The target is a beta/gamma crystallin from Actinomycetes.

Target sequence: MRRTATALGCLALATALPVASAAPAQAAQGTLTVGFQRFENPSGCYTASLWPMSVQNDADTRAVVYSGPDCTGEQVGVVEPGESGVFEFGTSVRID

Starting nanobody, numbered sequentially along the chain: EVQLVESGGGLVQAGGSLRLSCVASGIIDPNGLMAWYRQPPGNERDWVATIFKTRTFYADSVKGRFTVSRDNAKNTLYLQMNSLEPEDTATYYCWDQRNQIWGQGTLVTVSS

Predicted structure:
Amino acid sequence: MRRTATALGCLALATALPVASAAPAQAAQGTLTVGFQRFENPSGCYTASLWPMSVQNDADTRAVVYSGPDCTGEQVGVVEPGESGVFEFGTSVRID
Amino acid sequence: EVQLVESGGGLVQAGGSLRLSCVASGIIDPNGLMAWYRQPPGNERDWVATIFKTRTFYADSVKGRFTVSRDNAKNTLYLQMNSLEPEDTATYYCWDQRNQIWGQGTLVTVSS
């Protein structure tokens, strides 16, 4: 009797690990408040209609304040996550 | 829930003074932005003054006559109004940026 059959059957198909759904990289998580308006999960550029420009950053990325409309002109300030700021020469704010 | 209640309005002759108070009930950011607005009869609500931390800002029409201040121990925002003019007649509103809330207003009438 000469039959050595080693059953090699361990191709464990890798269980697909659950991939945690991440928010898209192009939107902050949380709330950006600019003057009288709140923006949930903000992305892009927001223009103030209120002087002095006021920014409350309750989102998880930094907000950059610009002197011109549509986030043009010079950078005049930064509002880090959890912070607020007032900008006499700010016209718009970008958050990504 | 946070609420704002204004007081101190009334009838005053031109050249007179009033001090408005805005008392907050509940939690407000002691370093946050608060402001005074006013609505003249039959007109839109106009900005008057803003306080943020220790910085203050004023509409041109009230500079040198009005002073905004706050007492964080009393949860109270103040507007000292001096040299009042008939054009200052309005309902005055307190606003808190963090909570996006307004008070109900206090009427100031300045007679000539």
């Amino acid at each position: 009797m000469r039959r050595t059959a080693t059953a090699l059957g361990c191709l464990a198909l890798a269980t697909a690990l659950p991939v945690a759904s991440a928010a898209p990289a192009q939107a902050a998580q949380g709330t950006l408040t600019v003057g009288f308006q709140r923006f949930e999960n903000p992305s892009g550029c927001y223009t103030a209609s209120l002087w002095p420009m006021s920014v409350q950053n309750d989102a998880d990325t930094r907000a950059v304040v610009y002197s011109g409309p549509d986030c043009t002109g010079e950078q005049v300030g930064v509002v880090e996550p959890g912070e607020s700021g007032v900008f006499e020469f700010g016209t718009s704010v970008r958050i990504d | 829930e946070v609420q704002l209640v204004e007081s101190g309005g009334g009838l005053v002759q031109a050249g007179g003074s009033l001090r408005l108070s805005c008392v907050a009930s509940g939690i407000i950011d002691p370093n946050g932005l608060m402001a005074w607005y006013r609505q003249p009869p039959g007109n839109e609500r106009d900005w008057v003054a803003t306080i943020f931390k220790t910085r203050t800002f004023y509409a041109d029409s009230v500079k040198g006559r009005f002073t905004v201040s706050r007492d964080n121990a009393k949860n109270t925002l103040y507007l000292q109004m001096n040299s009042l003019e008939p054009e200052d007649t309005a309902t005055y509103y307190c606003w808190d940026q963090r909570n996006q809330i307004w008070g109900q207003g206090t009427l100031v009438t300045v007679s000539s």

Every structure and every gain, loss or neutral effect described here is computed rather than measured.

## Design 1: Phe57→Trp

Binder Phe57, in CDR2, lies against target Pro52, Val86 and Glu88. With tryptophan in its place, predicted affinity rises. Trp57 keeps those contacts, reaches target Trp51 and hydrogen-bonds to Glu88, so the larger ring and its NH donor probably both help. This becomes the working design.

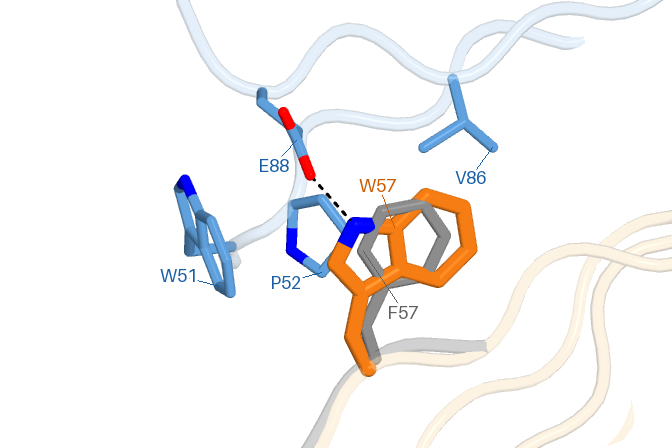
Phe57→Trp, with the old side chain in gray, the new one in orange, and target Trp51, Pro52, Val86 and Glu88 in blue. The close-ups each come from a single predicted structure, whose polar contacts are dashed; the discussion ignores those that don't recur across predictions.

## Design 2: Phe52→Leu

Leucine replaces binder Phe52, a CDR2 residue covering the target strand at Ser84, Gly85 and Val86. Predicted binding is much weaker. Leu52 misses Val86, and binder Trp57 loses its Pro52 contact and its hydrogen bond to Glu88. A new salt bridge from binder Lys53 to target Glu83 evidently does not compensate. A flat ring may cover the glycine-containing strand better than a branched chain, and Phe52 is kept.

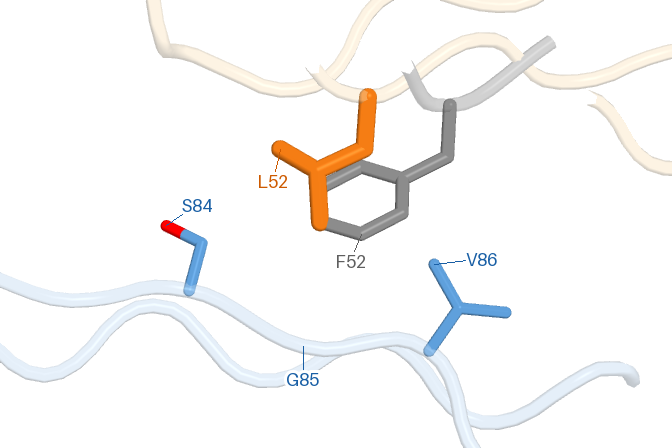
Phe52→Leu beside target Ser84, Gly85 and Val86.

## Design 3: Phe52→Tyr and Arg98→Tyr

Tyrosine replaces both binder Phe52, over target Ser84 to Val86, and CDR3 Arg98, which makes backbone hydrogen bonds to target Arg38 and Gln56, rests on Gln56 and forms a salt bridge with Asp58. The pair greatly underperforms the working design in silico and is dropped. No reliable binding pose emerges, and the loss cannot be divided between the substitutions.

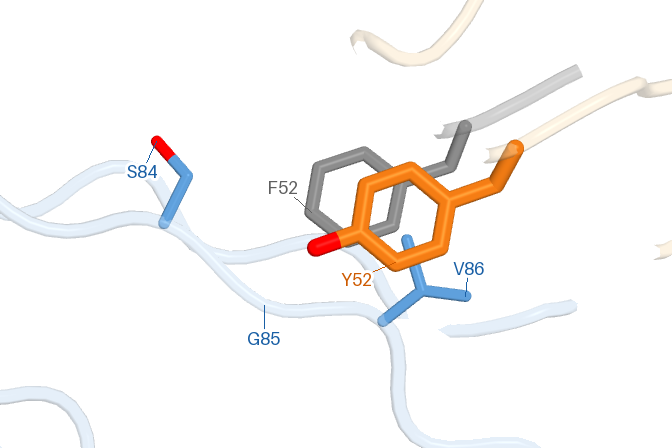
Phe52→Tyr with target Ser84, Gly85 and Val86.

## Design 4: Arg55→Leu

Binder Arg55, in CDR2, only grazes target Val86 and Glu88 in the working design. Changing it to leucine leaves predicted affinity about level. Leu55 makes no lasting contact with the target, suggesting that this position contributes little. Arginine stays.

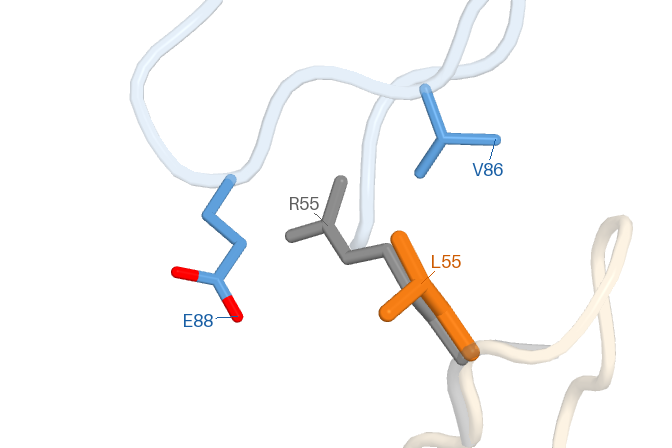
Arg55→Leu near target Val86 and Glu88.

## Design 5: Phe52→Tyr

Here the only change is a hydroxyl added to binder Phe52, the ring over target Ser84, Gly85 and Val86. The predicted effect is strongly negative. Tyr52 retains the packing and adds a hydrogen bond to the Ser84 backbone, so the contacts do not explain the loss. One possibility is that removing water from the hydroxyl costs more than the bond returns. The substitution is discarded.

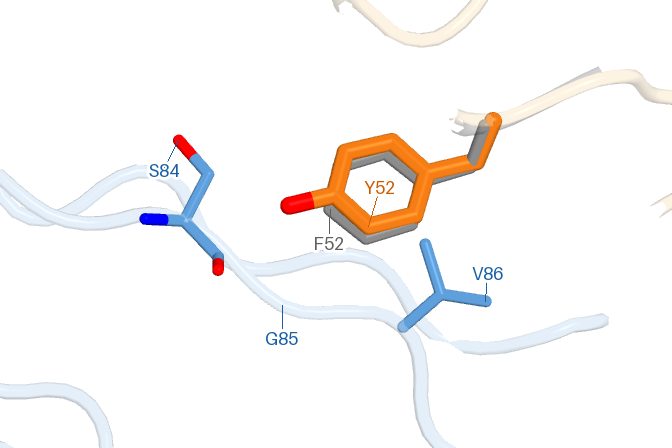
Phe52→Tyr against target Ser84, Gly85 and Val86.

## Design 6: Arg98→Ser

Binder Arg98, which engages target Arg38 and Gln56 and pairs with Asp58, is shortened to serine. The result is a poorer predicted binder. Ser98 keeps the backbone hydrogen bond to Arg38 and bonds to Gln56, but the salt bridge and the packing against Gln56 disappear. Arginine's charge and length therefore seem useful, and it is retained.

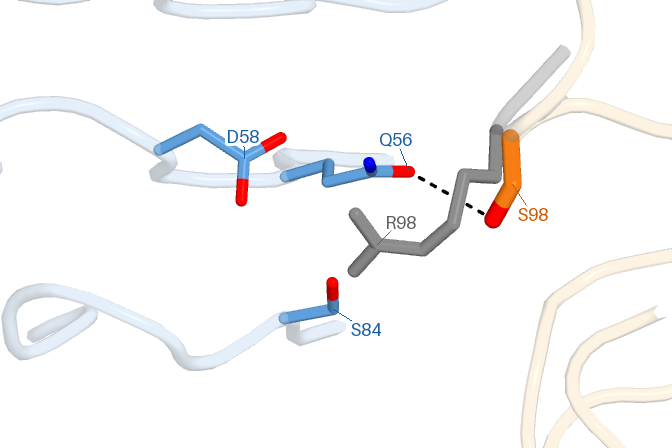
Arg98→Ser with target Gln56, Asp58 and Ser84.

## Design 7: Gln100→Leu

Binder Gln100, in CDR3, hydrogen-bonds to the backbone of target Gly35 and leans on Phe36 and Arg38. With leucine here, predicted binding is stronger. Leu100 gives up the hydrogen bond but keeps the packing. A nonpolar side chain plausibly suits the Phe36 ring and the aliphatic stem of Arg38 better than an amide does. Leu100 joins Trp57 in the working design.

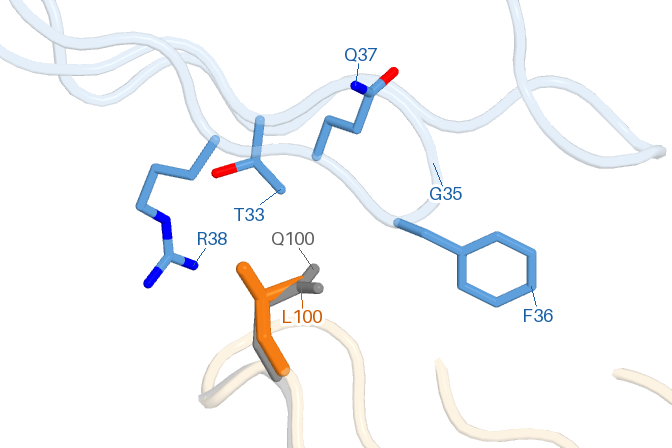
Gln100→Leu among target Thr33, Gly35, Phe36, Gln37 and Arg38.

## Design 8: Leu33→Phe and Thr50→Ser

Binder Leu33, in CDR1, lightly brushes target Ser54 and Val86, while binder Thr50, in CDR2, scarcely reaches target Pro52. With phenylalanine and serine at these respective positions, the variant outperforms the working design in silico. Phe33 settles against target Leu50, Pro52, Ser54 and Val86, Ser50 remains marginal, and binder Gln97 gains packing against Ser54. The ring may fill an underused space, although neither substitution is tested alone. Both are carried forward.

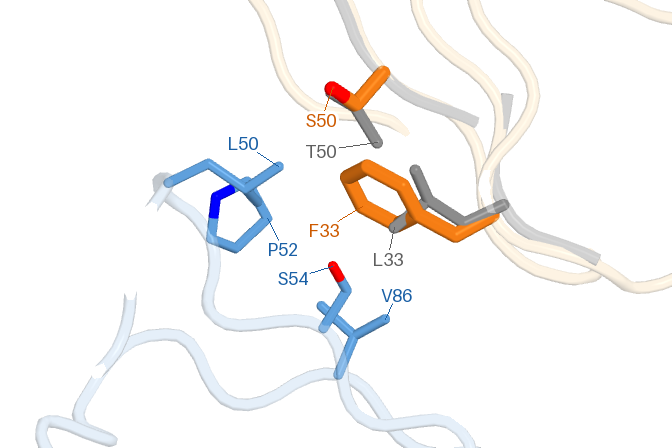
Leu33→Phe and Thr50→Ser with target Leu50, Pro52, Ser54 and Val86.

## Design 9: Phe33→Thr

Threonine replaces binder Phe33, the ring spanning target Leu50, Pro52, Ser54 and Val86. Predicted affinity falls sharply, and the binder cannot be placed with confidence. A small polar side chain probably leaves this largely nonpolar patch unfilled. Phe33 stays.

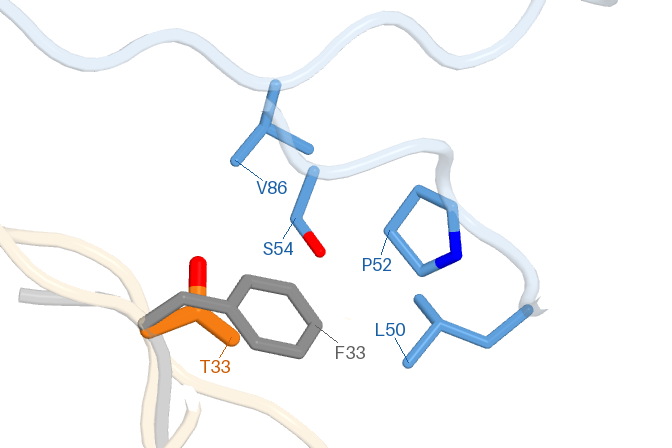
Phe33→Thr laid onto the earlier design's pose, with target Leu50, Pro52, Ser54 and Val86.

## Design 10: Phe33→Tyr

Binder Phe33, on the same patch around target Pro52 and Val86, instead becomes tyrosine. This is a far poorer predicted binder and is set aside. With no dependable pose, the reason is uncertain, but an aromatic ring alone seems insufficient: the site may offer the hydroxyl neither room nor a partner.

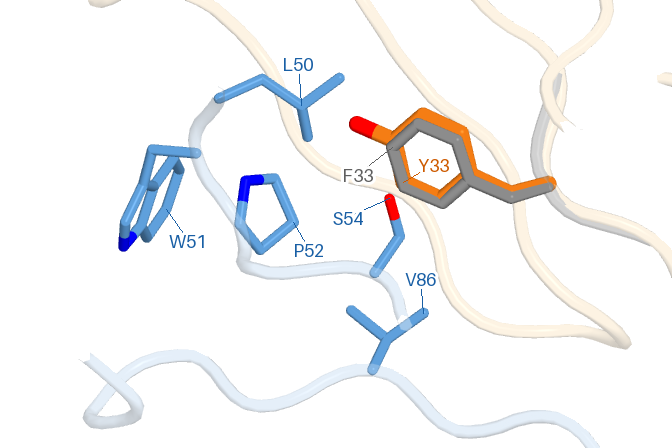
Phe33→Tyr laid onto the earlier design's pose, with target Leu50, Trp51, Pro52, Ser54 and Val86.

## Design 11: Gln97→Tyr

Binder Gln97, in CDR3, touches target Thr33 and Ser54 and hydrogen-bonds to the Gly35 and Ser54 backbones and the Ser54 side chain. Substituting tyrosine has a large negative predicted effect. No trustworthy pose is found, perhaps because a rigid ring can neither fit this space nor reproduce the amide's bonds. The working design is unchanged.

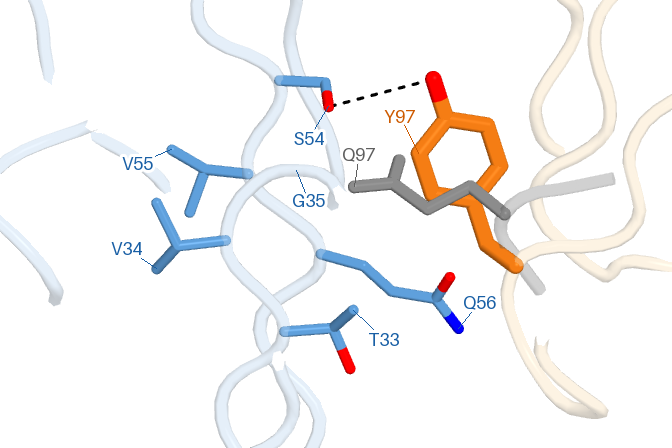
Gln97→Tyr with target Thr33 to Gly35 and Ser54 to Gln56.

## Design 12: Ser50→Arg

Binder Ser50, in only glancing contact with target Pro52, becomes arginine. Predicted binding is far weaker, and the binder's placement is uncertain. Since serine and threonine are both accommodated here, a long, charged side chain probably crowds the neighbouring interface. Serine is kept.

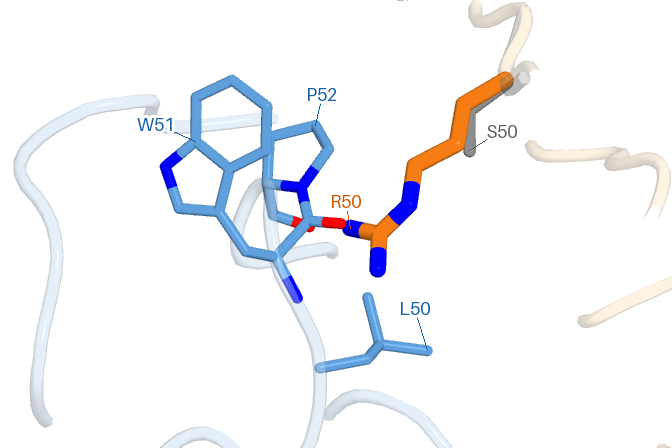
Ser50→Arg laid onto the earlier design's pose, with target Leu50, Trp51 and Pro52.

## Design 13: Phe33→Val and Leu100→Val

Valine replaces binder Phe33, on target Leu50, Pro52, Ser54 and Val86, and binder Leu100, on target Phe36 and Arg38. Predicted affinity falls steeply. Val33 only skims target Ser54, Gln56 and Ser84, and Val100 loses Arg38. The pose shifts: binder Tyr37 leaves Phe36 to bond with the target Trp51 backbone, binder Trp47 gains Pro52 and Glu88, and Phe52 loses Gly85 and Val86. Either shortened side chain could undermine the original fit, and neither is adopted.

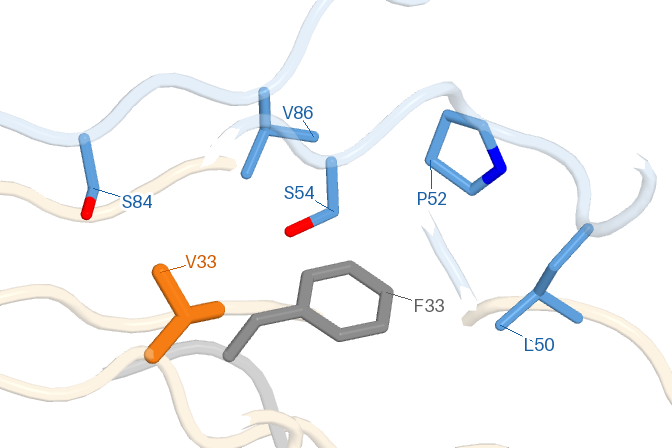
Phe33→Val with target Leu50, Pro52, Ser54, Ser84 and Val86.

## Design 14: Phe52→Leu

Leucine again replaces binder Phe52 over target Ser84 to Val86, now alongside Phe33, Ser50 and Leu100. The variant underperforms in silico by a wide margin. Leu52 keeps the strand contacts and binder Trp47 gains Pro52, but Phe33 loses target Leu50 and Pro52, and Tyr37 loses Phe36. As in design 2, the Phe52 ring appears to support packing elsewhere, and it remains.

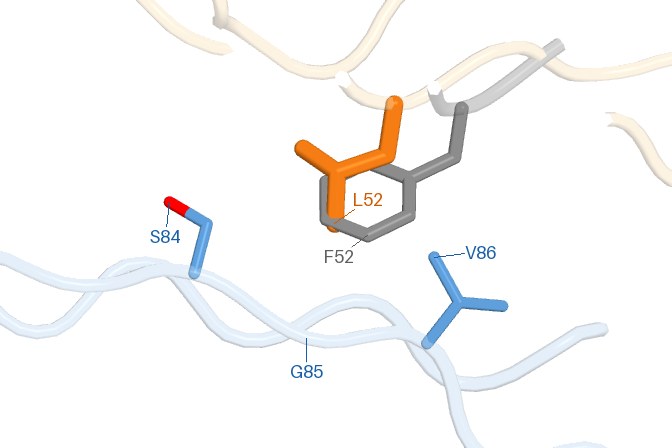
Phe52→Leu over target Ser84, Gly85 and Val86.

## Design 15: Gln97→Leu

Binder Gln97, which contacts target Thr33 and bonds to Gly35 and Ser54, becomes the similarly sized leucine. The predicted effect is strongly negative. Leu97 touches only target Gln56. Binder Tyr37 loses Phe36 and Trp57 loses Trp51, although Trp47 gains Pro52. Together with the tyrosine result, this suggests that the site depends on the amide's hydrogen bonds. Gln97 is retained.

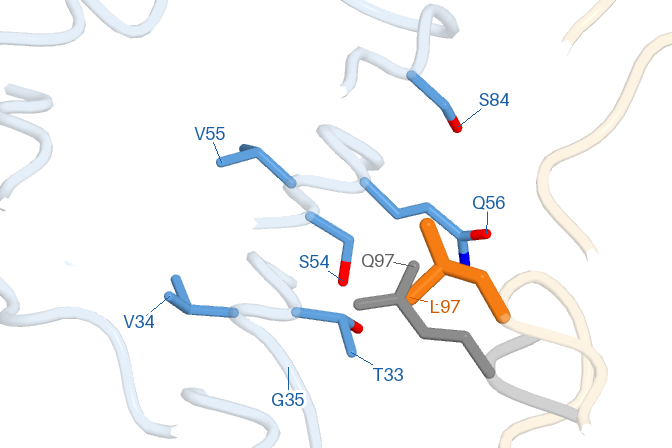
Gln97→Leu with target Thr33 to Gly35, Ser54 to Gln56, and Ser84.

## Design 16: Phe33→Thr and Arg55→His

Threonine replaces binder Phe33 on the patch around target Pro52, and histidine replaces binder Arg55, which now forms a salt bridge with target Glu88. Predicted binding is much weaker. The binder moves, leaving Thr33 faintly touching target Ser67 and Thr91 and His55 against target Phe89. Binder Tyr37 loses Phe36, and Phe52 loses Gly85 and Val86. Given design 9, Thr33 alone could account for the loss. Neither substitution is kept.

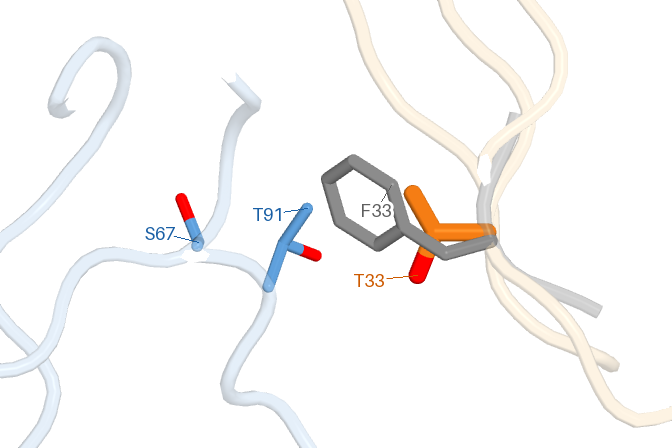
Phe33→Thr with the old binder laid onto the new pose, near target Ser67 and Thr91.

## Design 17: Arg55→Val

Binder Arg55, paired with target Glu88, becomes valine. The predicted effect is roughly neutral. Val55 has no persistent target contact, so the salt bridge appears dispensable, perhaps because water screens the charges. The working design keeps Arg55.

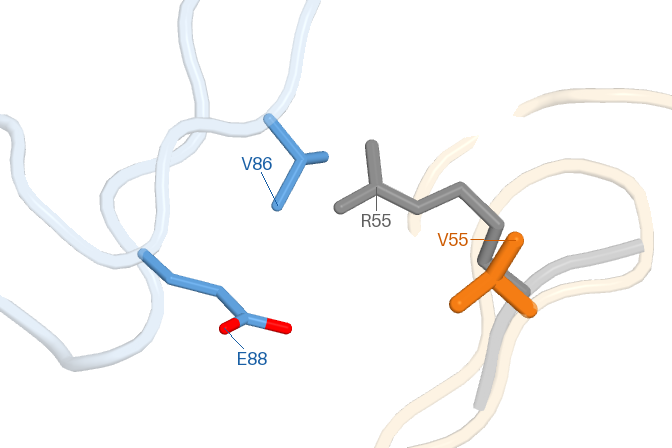
Arg55→Val near target Val86 and Glu88.

## The resulting design

The best overall is design 8, carrying Leu33→Phe, Thr50→Ser, Phe57→Trp and Gln100→Leu. It is a far better predicted binder than the starting nanobody, and its interface is modelled with confidence.

Final sequence: EVQLVESGGGLVQAGGSLRLSCVASGIIDPNGFMAWYRQPPGNERDWVASIFKTRTWYADSVKGRFTVSRDNAKNTLYLQMNSLEPEDTATYYCWDQRNLIWGQGTLVTVSS

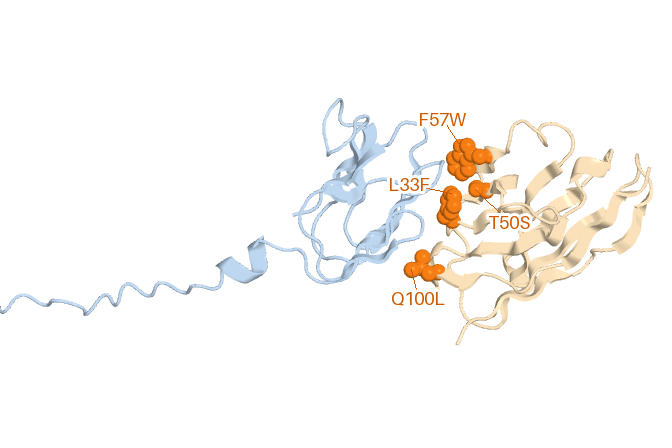
The final complex, with the target in pale blue, the binder in pale orange, and side chains that differ from the start as orange spheres.

## What the predictions favor

The predictions favor aromatic coverage of the target surface formed by Leu50 to Pro52 and Ser84 to Val86. Binder positions 33 and 52 do best with phenylalanine, while position 57 benefits from tryptophan, which packs more broadly and bonds to target Glu88. Around target Phe36, binder position 100 prefers leucine to glutamine, alongside binder Tyr37, Trp95 and Trp102, which contact the same ring but are never varied.

Polar side chains are favored at two CDR3 positions: glutamine at 97, bonding to target Gly35 and Ser54, and arginine at 98, pairing with target Asp58. Binder position 55 is permissive, accepting leucine or valine with little predicted change.

The predictions disfavor tyrosine at binder positions 33 and 52, small side chains at 33, leucine at 52, a bulky charged residue at 50, and loss of the amide at 97 or the long cationic side chain at 98.